Side-chain swaps in a nanobody modelled against gp9

The target is protein gp9 from Lysinibacillus, possibly a single domain of it: MVKPIPLHLLIHTVVYHEYDPNSPFQDFYKAPVSIEFVRMEPSNKLITNSNGESVTSKATLFVDATFSNPIPSFIEKSKIVFEGKEYYVHVIDTLYTMINTPHHWELIL

The starting binder is a nanobody, numbered sequentially along the chain rather than by an antibody scheme: EVQLVESGGGLVQTGDSLRLSCAASGSISGIELMAWFRQAPGKQRELVARVDSEGRALYADFAKVRFTISRDTAKQTVYLQMSSLRPEDTAVYYCAVEIDDDLYWGQGTQVTVSS

The two are predicted to dock like this:
Amino acid sequence: MVKPIPLHLLIHTVVYHEYDPNSPFQDFYKAPVSIEFVRMEPSNKLITNSNGESVTSKATLFVDATFSNPIPSFIEKSKIVFEGKEYYVHVIDTLYTMINTPHHWELIL
Amino acid sequence: EVQLVESGGGLVQTGDSLRLSCAASGSISGIELMAWFRQAPGKQRELVARVDSEGRALYADFAKVRFTISRDTAKQTVYLQMSSLRPEDTAVYYCAVEIDDDLYWGQGTQVTVSS
């Protein structure tokens, strides 16, 4: 059985700016949303994004389907702000439970 | 096994305060967190607040101003002081404790806030 991320690990809040290339704002983002009870972890992994480009991730953001709130529909190129630093979403991995419902998301930043 | 018993729910009016209590008993060594969740009809269960063994609390944004979580470590009891209650706070409130990375749940106590 797949267990949620342990609650004691979900101590962070991030600000998520959904990428919108058609935004009327000059910065191409929708209004920000604070996502509570998430986990930011440092990372230094070489990954391949959806465009086939190799990037070195700087962090992974874990969002738990049970405990994190709110959970928007995540979009690549979106911006994450955490502790005054800006990160950009390169890869979105949705990990599922045994019954094909989301268990958590890993956003490779 | 761990047992959690919630109390303090009820029917109140907009603007009222309530204090929820939850006592943990049984196999309670190693409790890392005590927490309150709520579930309104037709909605998913959501975390309200959690408190660790050192008394450090984290709150959902909707709760930060109006609710206070606290715990009595000697009694292994967690409280939720709710102030300025609104109809949208109507829900079943569940106590939970985290032991060895697993979360254990109480039966829930109904809070109903009338306008």

Every structure and outcome described here is a computed prediction, and none has been tested at the bench.

The first trial, p.Asp101Leu, alters a residue in the binder's CDR3 loop that rests against the target's Pro6. The swap is flagged as probably binding more loosely than the incumbent, which at this point is the starting design. Leucine still lies against Pro6, so the contacts do not explain the loss. The aspartate's charge may suit a region close to the target's Lys3, and a hydrophobic side chain evidently offers no compensation.

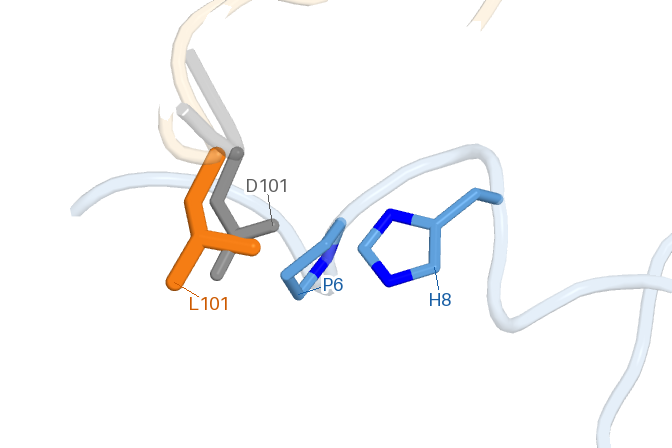
The p.Asp101Leu swap beside target Pro6 and His8, with the old side chain in gray, the new one in orange and target residues in blue. Here and below, any dashes link polar atoms that lie close in one sampled model; some don't hold up in repeat predictions, and the text doesn't count them.

The next trial is p.Leu58Tyr, in CDR2, where the leucine nestles against the target's Ile11 and Phe37. Within the binder, this change sharply decreases the predicted affinity for the target. The complex can no longer be modelled with confidence, so no new contacts can be read. In this binding arrangement, the space beside Ile11 and Phe37 may be too tight for a rigid ring with a polar tip.

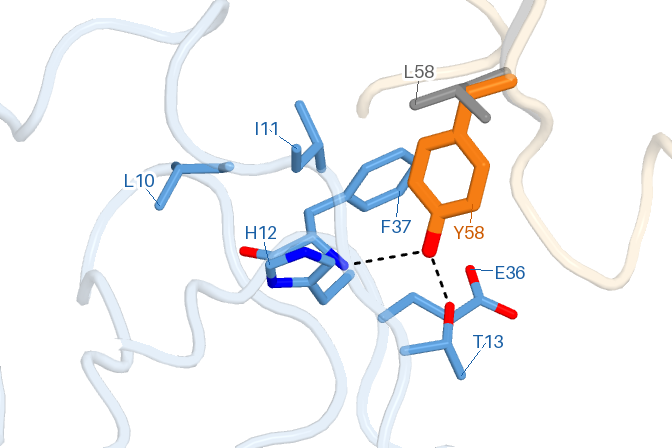
The p.Leu58Tyr swap, with target residues including Ile11, Glu36 and Phe37.

With p.Asp101Arg, the binder's aspartate beside target Pro6 gives way to a long, basic side chain. For this variant, the computed affinity declines steeply, and the binder finds no reliable placement. Removing the negative charge with leucine is costly and reversing it costs more, a pattern consistent with electrostatic influence from the target's Lys3, although arginine's size could also contribute.

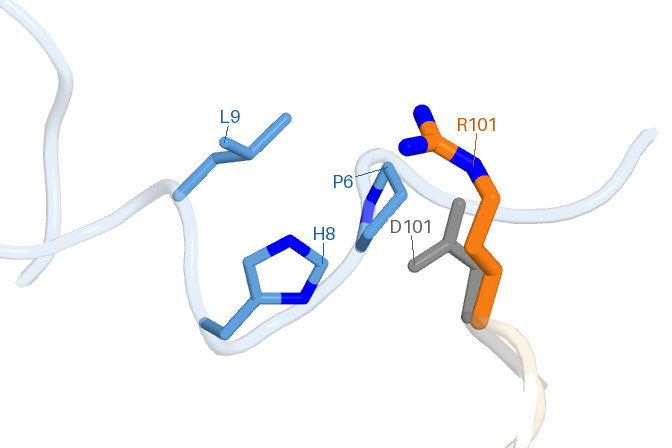
The p.Asp101Arg swap near target Pro6, His8 and Leu9.

The swap p.Glu98Gly removes a CDR3 side chain that lies against the target's Leu7 and His8, hydrogen-bonding to the backbone of both and to the histidine side chain. Afterwards, the binder is predicted to hold the target far more loosely than the incumbent does. Its position becomes uncertain. The glutamate probably anchors the loop to this short target helix, and glycine can supply neither its hydrogen bonds nor its surface.

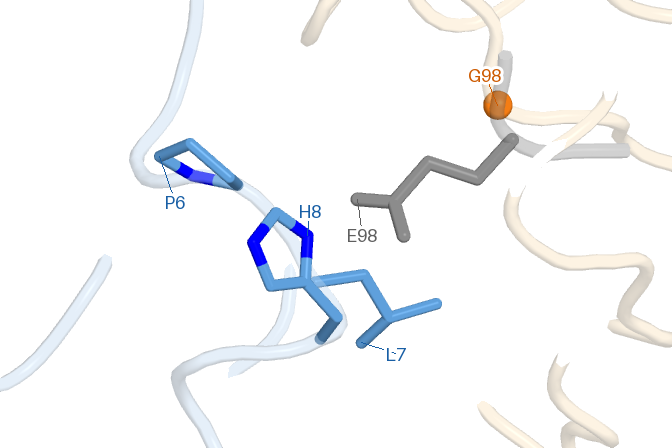
The p.Glu98Gly swap beside target Pro6, Leu7 and His8.

In CDR1, p.Glu32Asp shortens an acid that also hydrogen-bonds to the target's His8. The resulting binder is expected to be comparable in strength to the incumbent. Aspartate makes no lasting contact with the target, presumably for lack of reach, which suggests that this hydrogen bond contributes little. The starting design remains the incumbent.

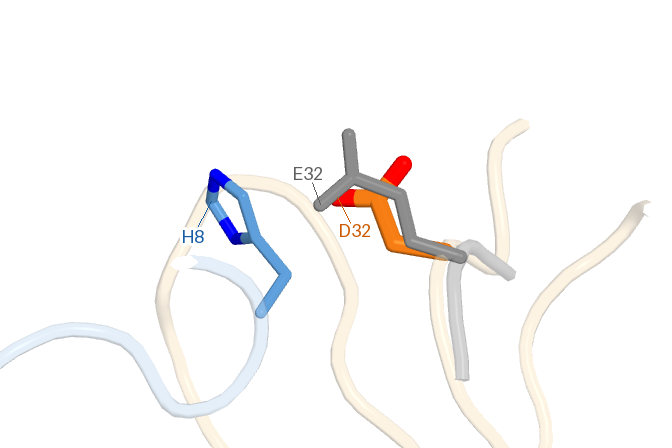
The p.Glu32Asp swap beside target His8.

The following trial pairs two swaps, p.Arg50Ala/p.Leu103Met. The binder's Arg50, in CDR2, only grazes target Leu7, His8 and Ile11, while its Leu103, in CDR3, sits against target Leu7 and Phe67. The pair is flagged as probably tighter than the incumbent and is carried forward. The binder shifts on the target, leaving Ala50 in faint contact with Leu7 and setting Met103 against Pro4, Thr66 and Phe67. The binder's Leu33 gains target Phe67, its Phe37 gains Thr66, and its Gln44 hydrogen-bonds to the backbone of Ile71. In exchange, binder Glu32 and Leu33 let go of His8, and binder Leu58 leaves Ile11. Removing a bulky arginine may allow the move while a flexible methionine fits the new surface, but neither swap is tested alone, so the credit cannot be divided.

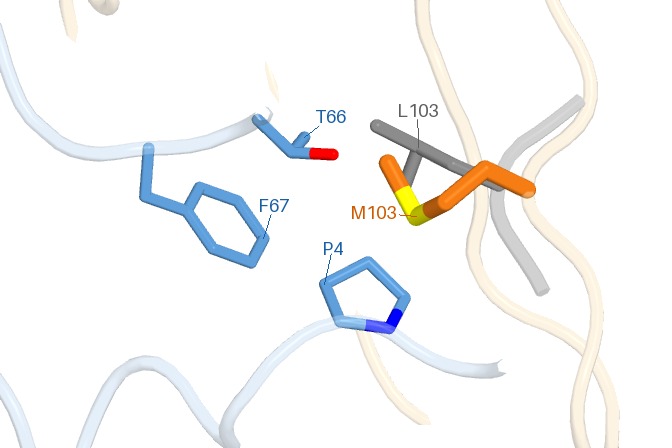
The p.Leu103Met swap with target Pro4, Thr66 and Phe67, the old binder laid onto the new pose.

On this new background, p.Asp102Val replaces a CDR3 residue that leans on the target's Met1. The change leaves the predicted affinity essentially unaltered and is not kept. Valine has no steady partner on the target, so the aspartate's contact with the end of the target chain appears dispensable.

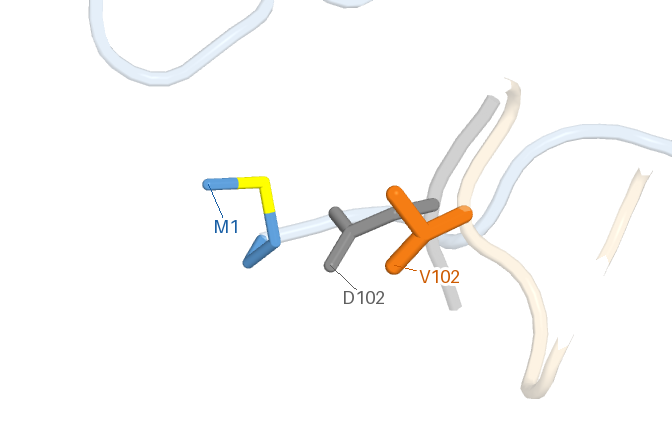
The p.Asp102Val swap beside target Met1.

Next, p.Met103Tyr puts an aromatic ring in place of the binder methionine that spans target Pro4, Thr66 and Phe67. The modelled affinity of this variant declines. Tyrosine keeps Pro4 and Phe67 but loses Thr66. A flat, rigid ring probably follows this surface less well than an aliphatic chain can, and Met103 stays.

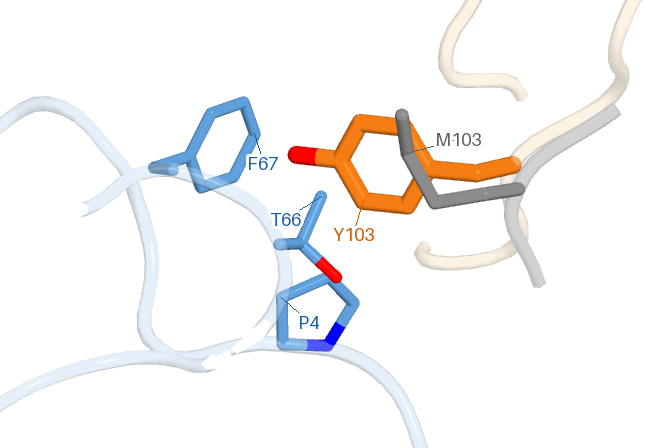
The p.Met103Tyr swap against target Pro4, Thr66 and Phe67.

The swap p.Ile99Leu exchanges one isomer for another at a CDR3 position with no sustained contact with the target. After it, the binder is predicted to hold on more tightly than the incumbent does, and Leu99 is adopted. The leucine makes no steady contact either, so the interface offers no explanation. Removing the branch next to the backbone might help the loop settle, but that is conjecture.

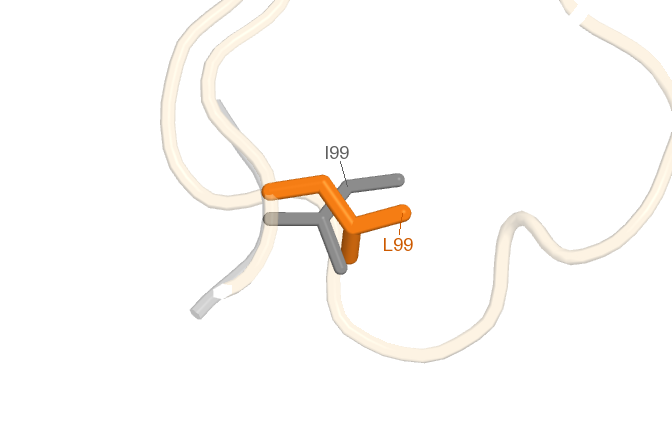
The p.Ile99Leu swap, with no target residue close enough to be drawn.

The next trial applies p.Leu58Tyr to the current incumbent, in which the binder's Leu58 rests on target Leu7. This binder is expected to be stronger than the incumbent and takes its place. Tyrosine covers both Leu7 and His8, and elsewhere the binder's Asp102 gains a hydrogen bond to the backbone of Met1. The same swap was strongly disfavored when position 58 faced Ile11 and Phe37. The intervening shift has probably given the ring room, which shows how a verdict on a substitution can depend on the pose in which it is made.

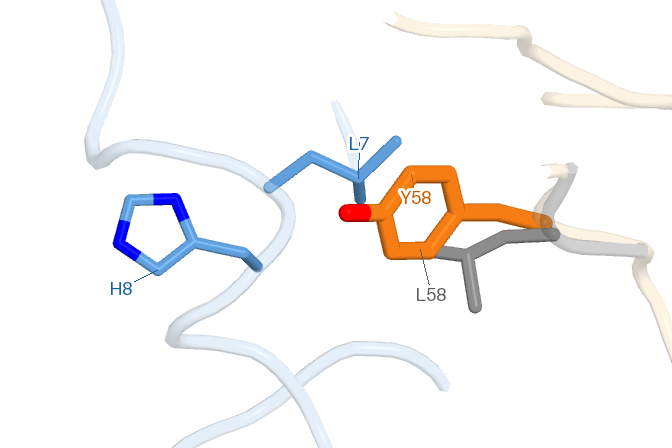
The p.Leu58Tyr swap beside target Leu7 and His8.

With p.Asp102Gly, the binder gives up the side chain of a residue that now lies against target Met1 and hydrogen-bonds to its backbone. The swap is flagged as probably tighter than the incumbent and is retained. Glycine only brushes Val2 and Lys3, and the binder's Asp101 loses both its packing and its backbone hydrogen bond with Lys3. Meanwhile, binder Met103 settles against Thr66 and Tyr104 meets Met1. Since valine here made no difference, shedding the charge is unlikely to be the whole reason. Glycine's backbone freedom may instead let its neighbors seat themselves better.

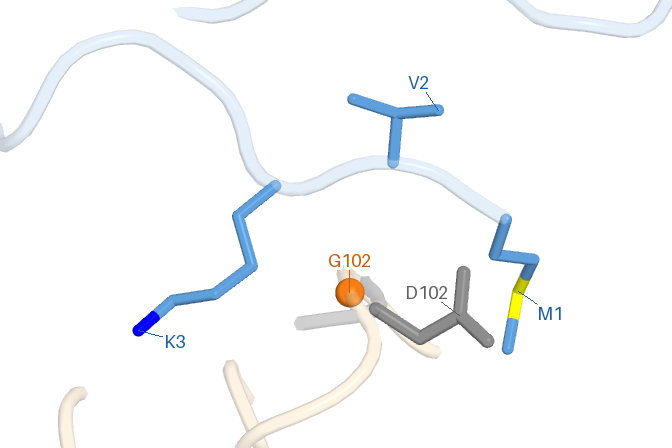
The p.Asp102Gly swap near target Met1, Val2 and Lys3.

Back in CDR2, p.Tyr59Leu replaces a binder residue that only skims the target's Phe37. This change does not appreciably alter the computed affinity. Leucine makes the same marginal contact, which suggests that the position lies outside the working interface, and the incumbent is unchanged.

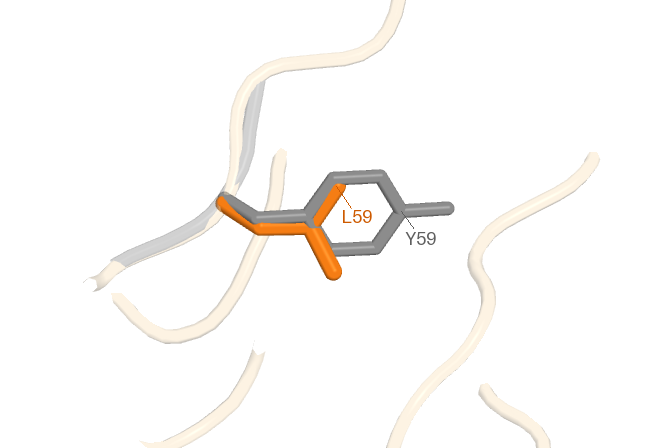
The p.Tyr59Leu swap, with no target residue near enough to appear.

The swap p.Tyr58Ser takes away the binder ring that covers target Leu7 and His8. For this variant, the predicted affinity holds steady, and Tyr58 is kept. Serine comes only lightly against target Leu7 and Phe37. That so small a residue matches tyrosine argues against crediting the earlier gain simply to the ring's extra contact. Leucine may just suit the shifted pose less well than either polar residue, though the contacts do not show why.

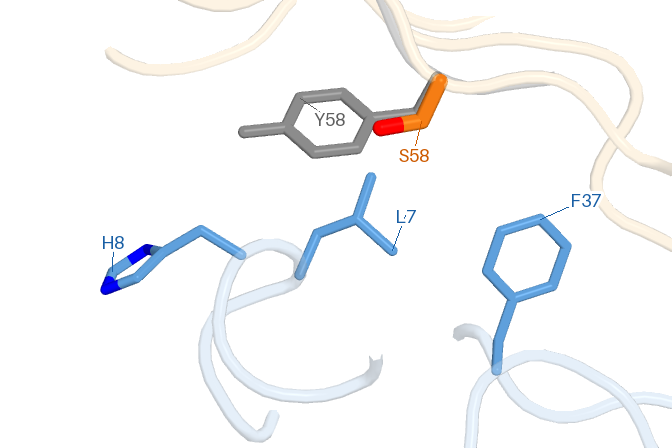
The p.Tyr58Ser swap with target Leu7, His8 and Phe37.

In CDR1, p.Leu33Ile moves the branch point of a side chain that touches target Leu7 and Phe67. After this swap, the binder is modelled as holding on about as tightly as the incumbent, which stays in place. Isoleucine retains only a glancing contact with Leu7, and the binder's Leu47 loses Leu7 as well, while its Glu98 gains a salt bridge to target Lys3. The losses and the gain may roughly cancel.

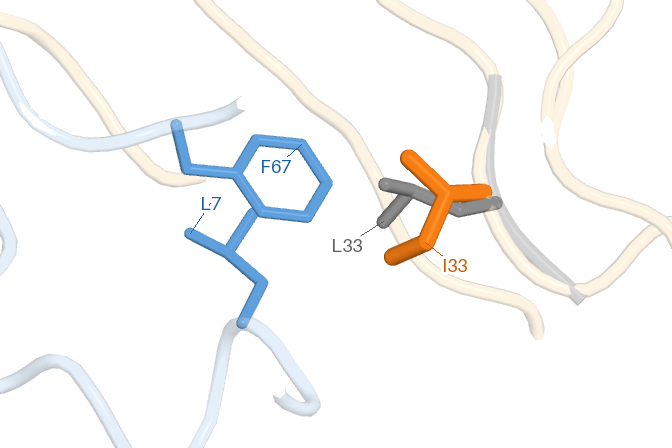
The p.Leu33Ile swap beside target Leu7 and Phe67.

The swap p.Ala50Met lengthens the small CDR2 residue that lies just within reach of target Leu7. The resulting binder is predicted to be much weaker than the incumbent. Methionine itself makes ample contact, with target Leu7, Ile11 and Phe37, but the binder shifts again. Its Leu33 trades Phe67 for His8, its Phe37 trades Thr66 for Leu7, its Tyr58 picks up Ile11, and its Glu32 loses a salt bridge to Lys3. The arrangement partly resembles the starting one, when arginine occupied this position. A long side chain here probably props the binder away from Thr66 and Phe67, at a cost that the local contacts cannot repay.

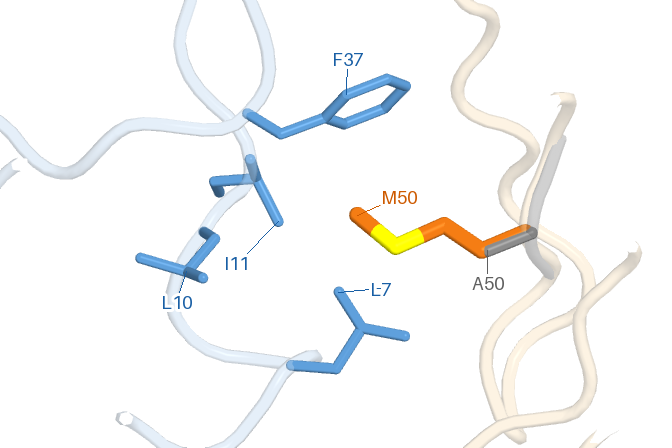
The p.Ala50Met swap with target Leu7, Leu10, Ile11 and Phe37, the old binder laid onto the new pose.

The swap p.Tyr104Phe removes the hydroxyl from the CDR3 ring that rests on target Met1. It is flagged as probably indistinguishable from the incumbent and is not adopted. Phenylalanine has no persistent contact with the target, so touching Met1 again appears to matter little.

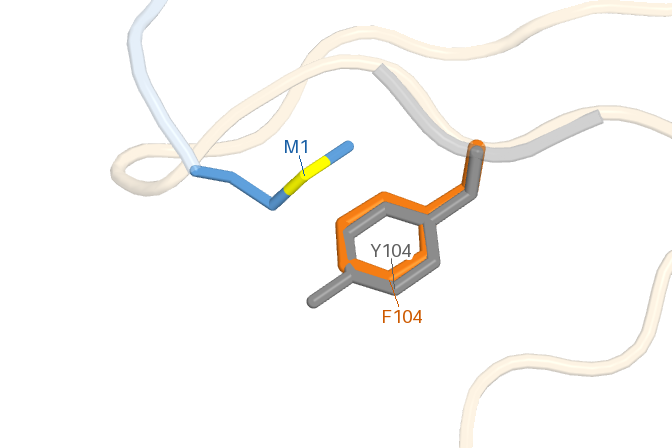
The p.Tyr104Phe swap beside target Met1.

The best design overall carries p.Arg50Ala/p.Leu58Tyr/p.Ile99Leu/p.Asp102Gly/p.Leu103Met. It is predicted to bind far better than the starting nanobody, and its interface is modelled with confidence.

Its sequence is: EVQLVESGGGLVQTGDSLRLSCAASGSISGIELMAWFRQAPGKQRELVAAVDSEGRAYYADFAKVRFTISRDTAKQTVYLQMSSLRPEDTAVYYCAVELDDGMYWGQGTQVTVSS

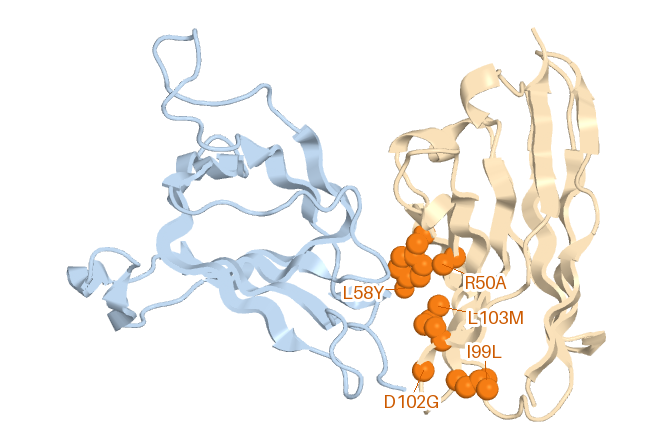
The whole final complex, with the target in pale blue, the binder in pale orange and the side chains that differ from the start as orange spheres.

Taken together, the predictions favor a binder that covers the target's largely hydrophobic surface at Pro4, Leu7, Thr66 and Phe67. Binder Met103 lies across Pro4, Thr66 and Phe67, where its flexible chain does better than tyrosine. Aliphatic residues at binder positions 33 and 47 meet Leu7, and the framework aromatics Phe37 and Trp105 adjoin Thr66. Around this core, binder Glu32 pairs with target Lys3, Glu98 rests on Lys3 and Pro4, and Gln44 and Glu46 hydrogen-bond to the Ile71 backbone and Asn69, respectively. The framework contacts are observed in the model but never tested by a swap.

The predictions also favor a small residue at binder position 50, glycine at 102 and, for reasons the contacts leave open, leucine at 99. In the final pose, position 58 accepts tyrosine or serine, and positions 59 and 104 tolerate the swaps tried. The changes to avoid are a long side chain at 50, a tyrosine at 103, and a ring at 58 while that position faces target Ile11 and Phe37. On evidence from the starting pose alone, the binder should also keep Glu98 and Asp101, and above all should not lose the side chain at 98 or place an arginine at 101.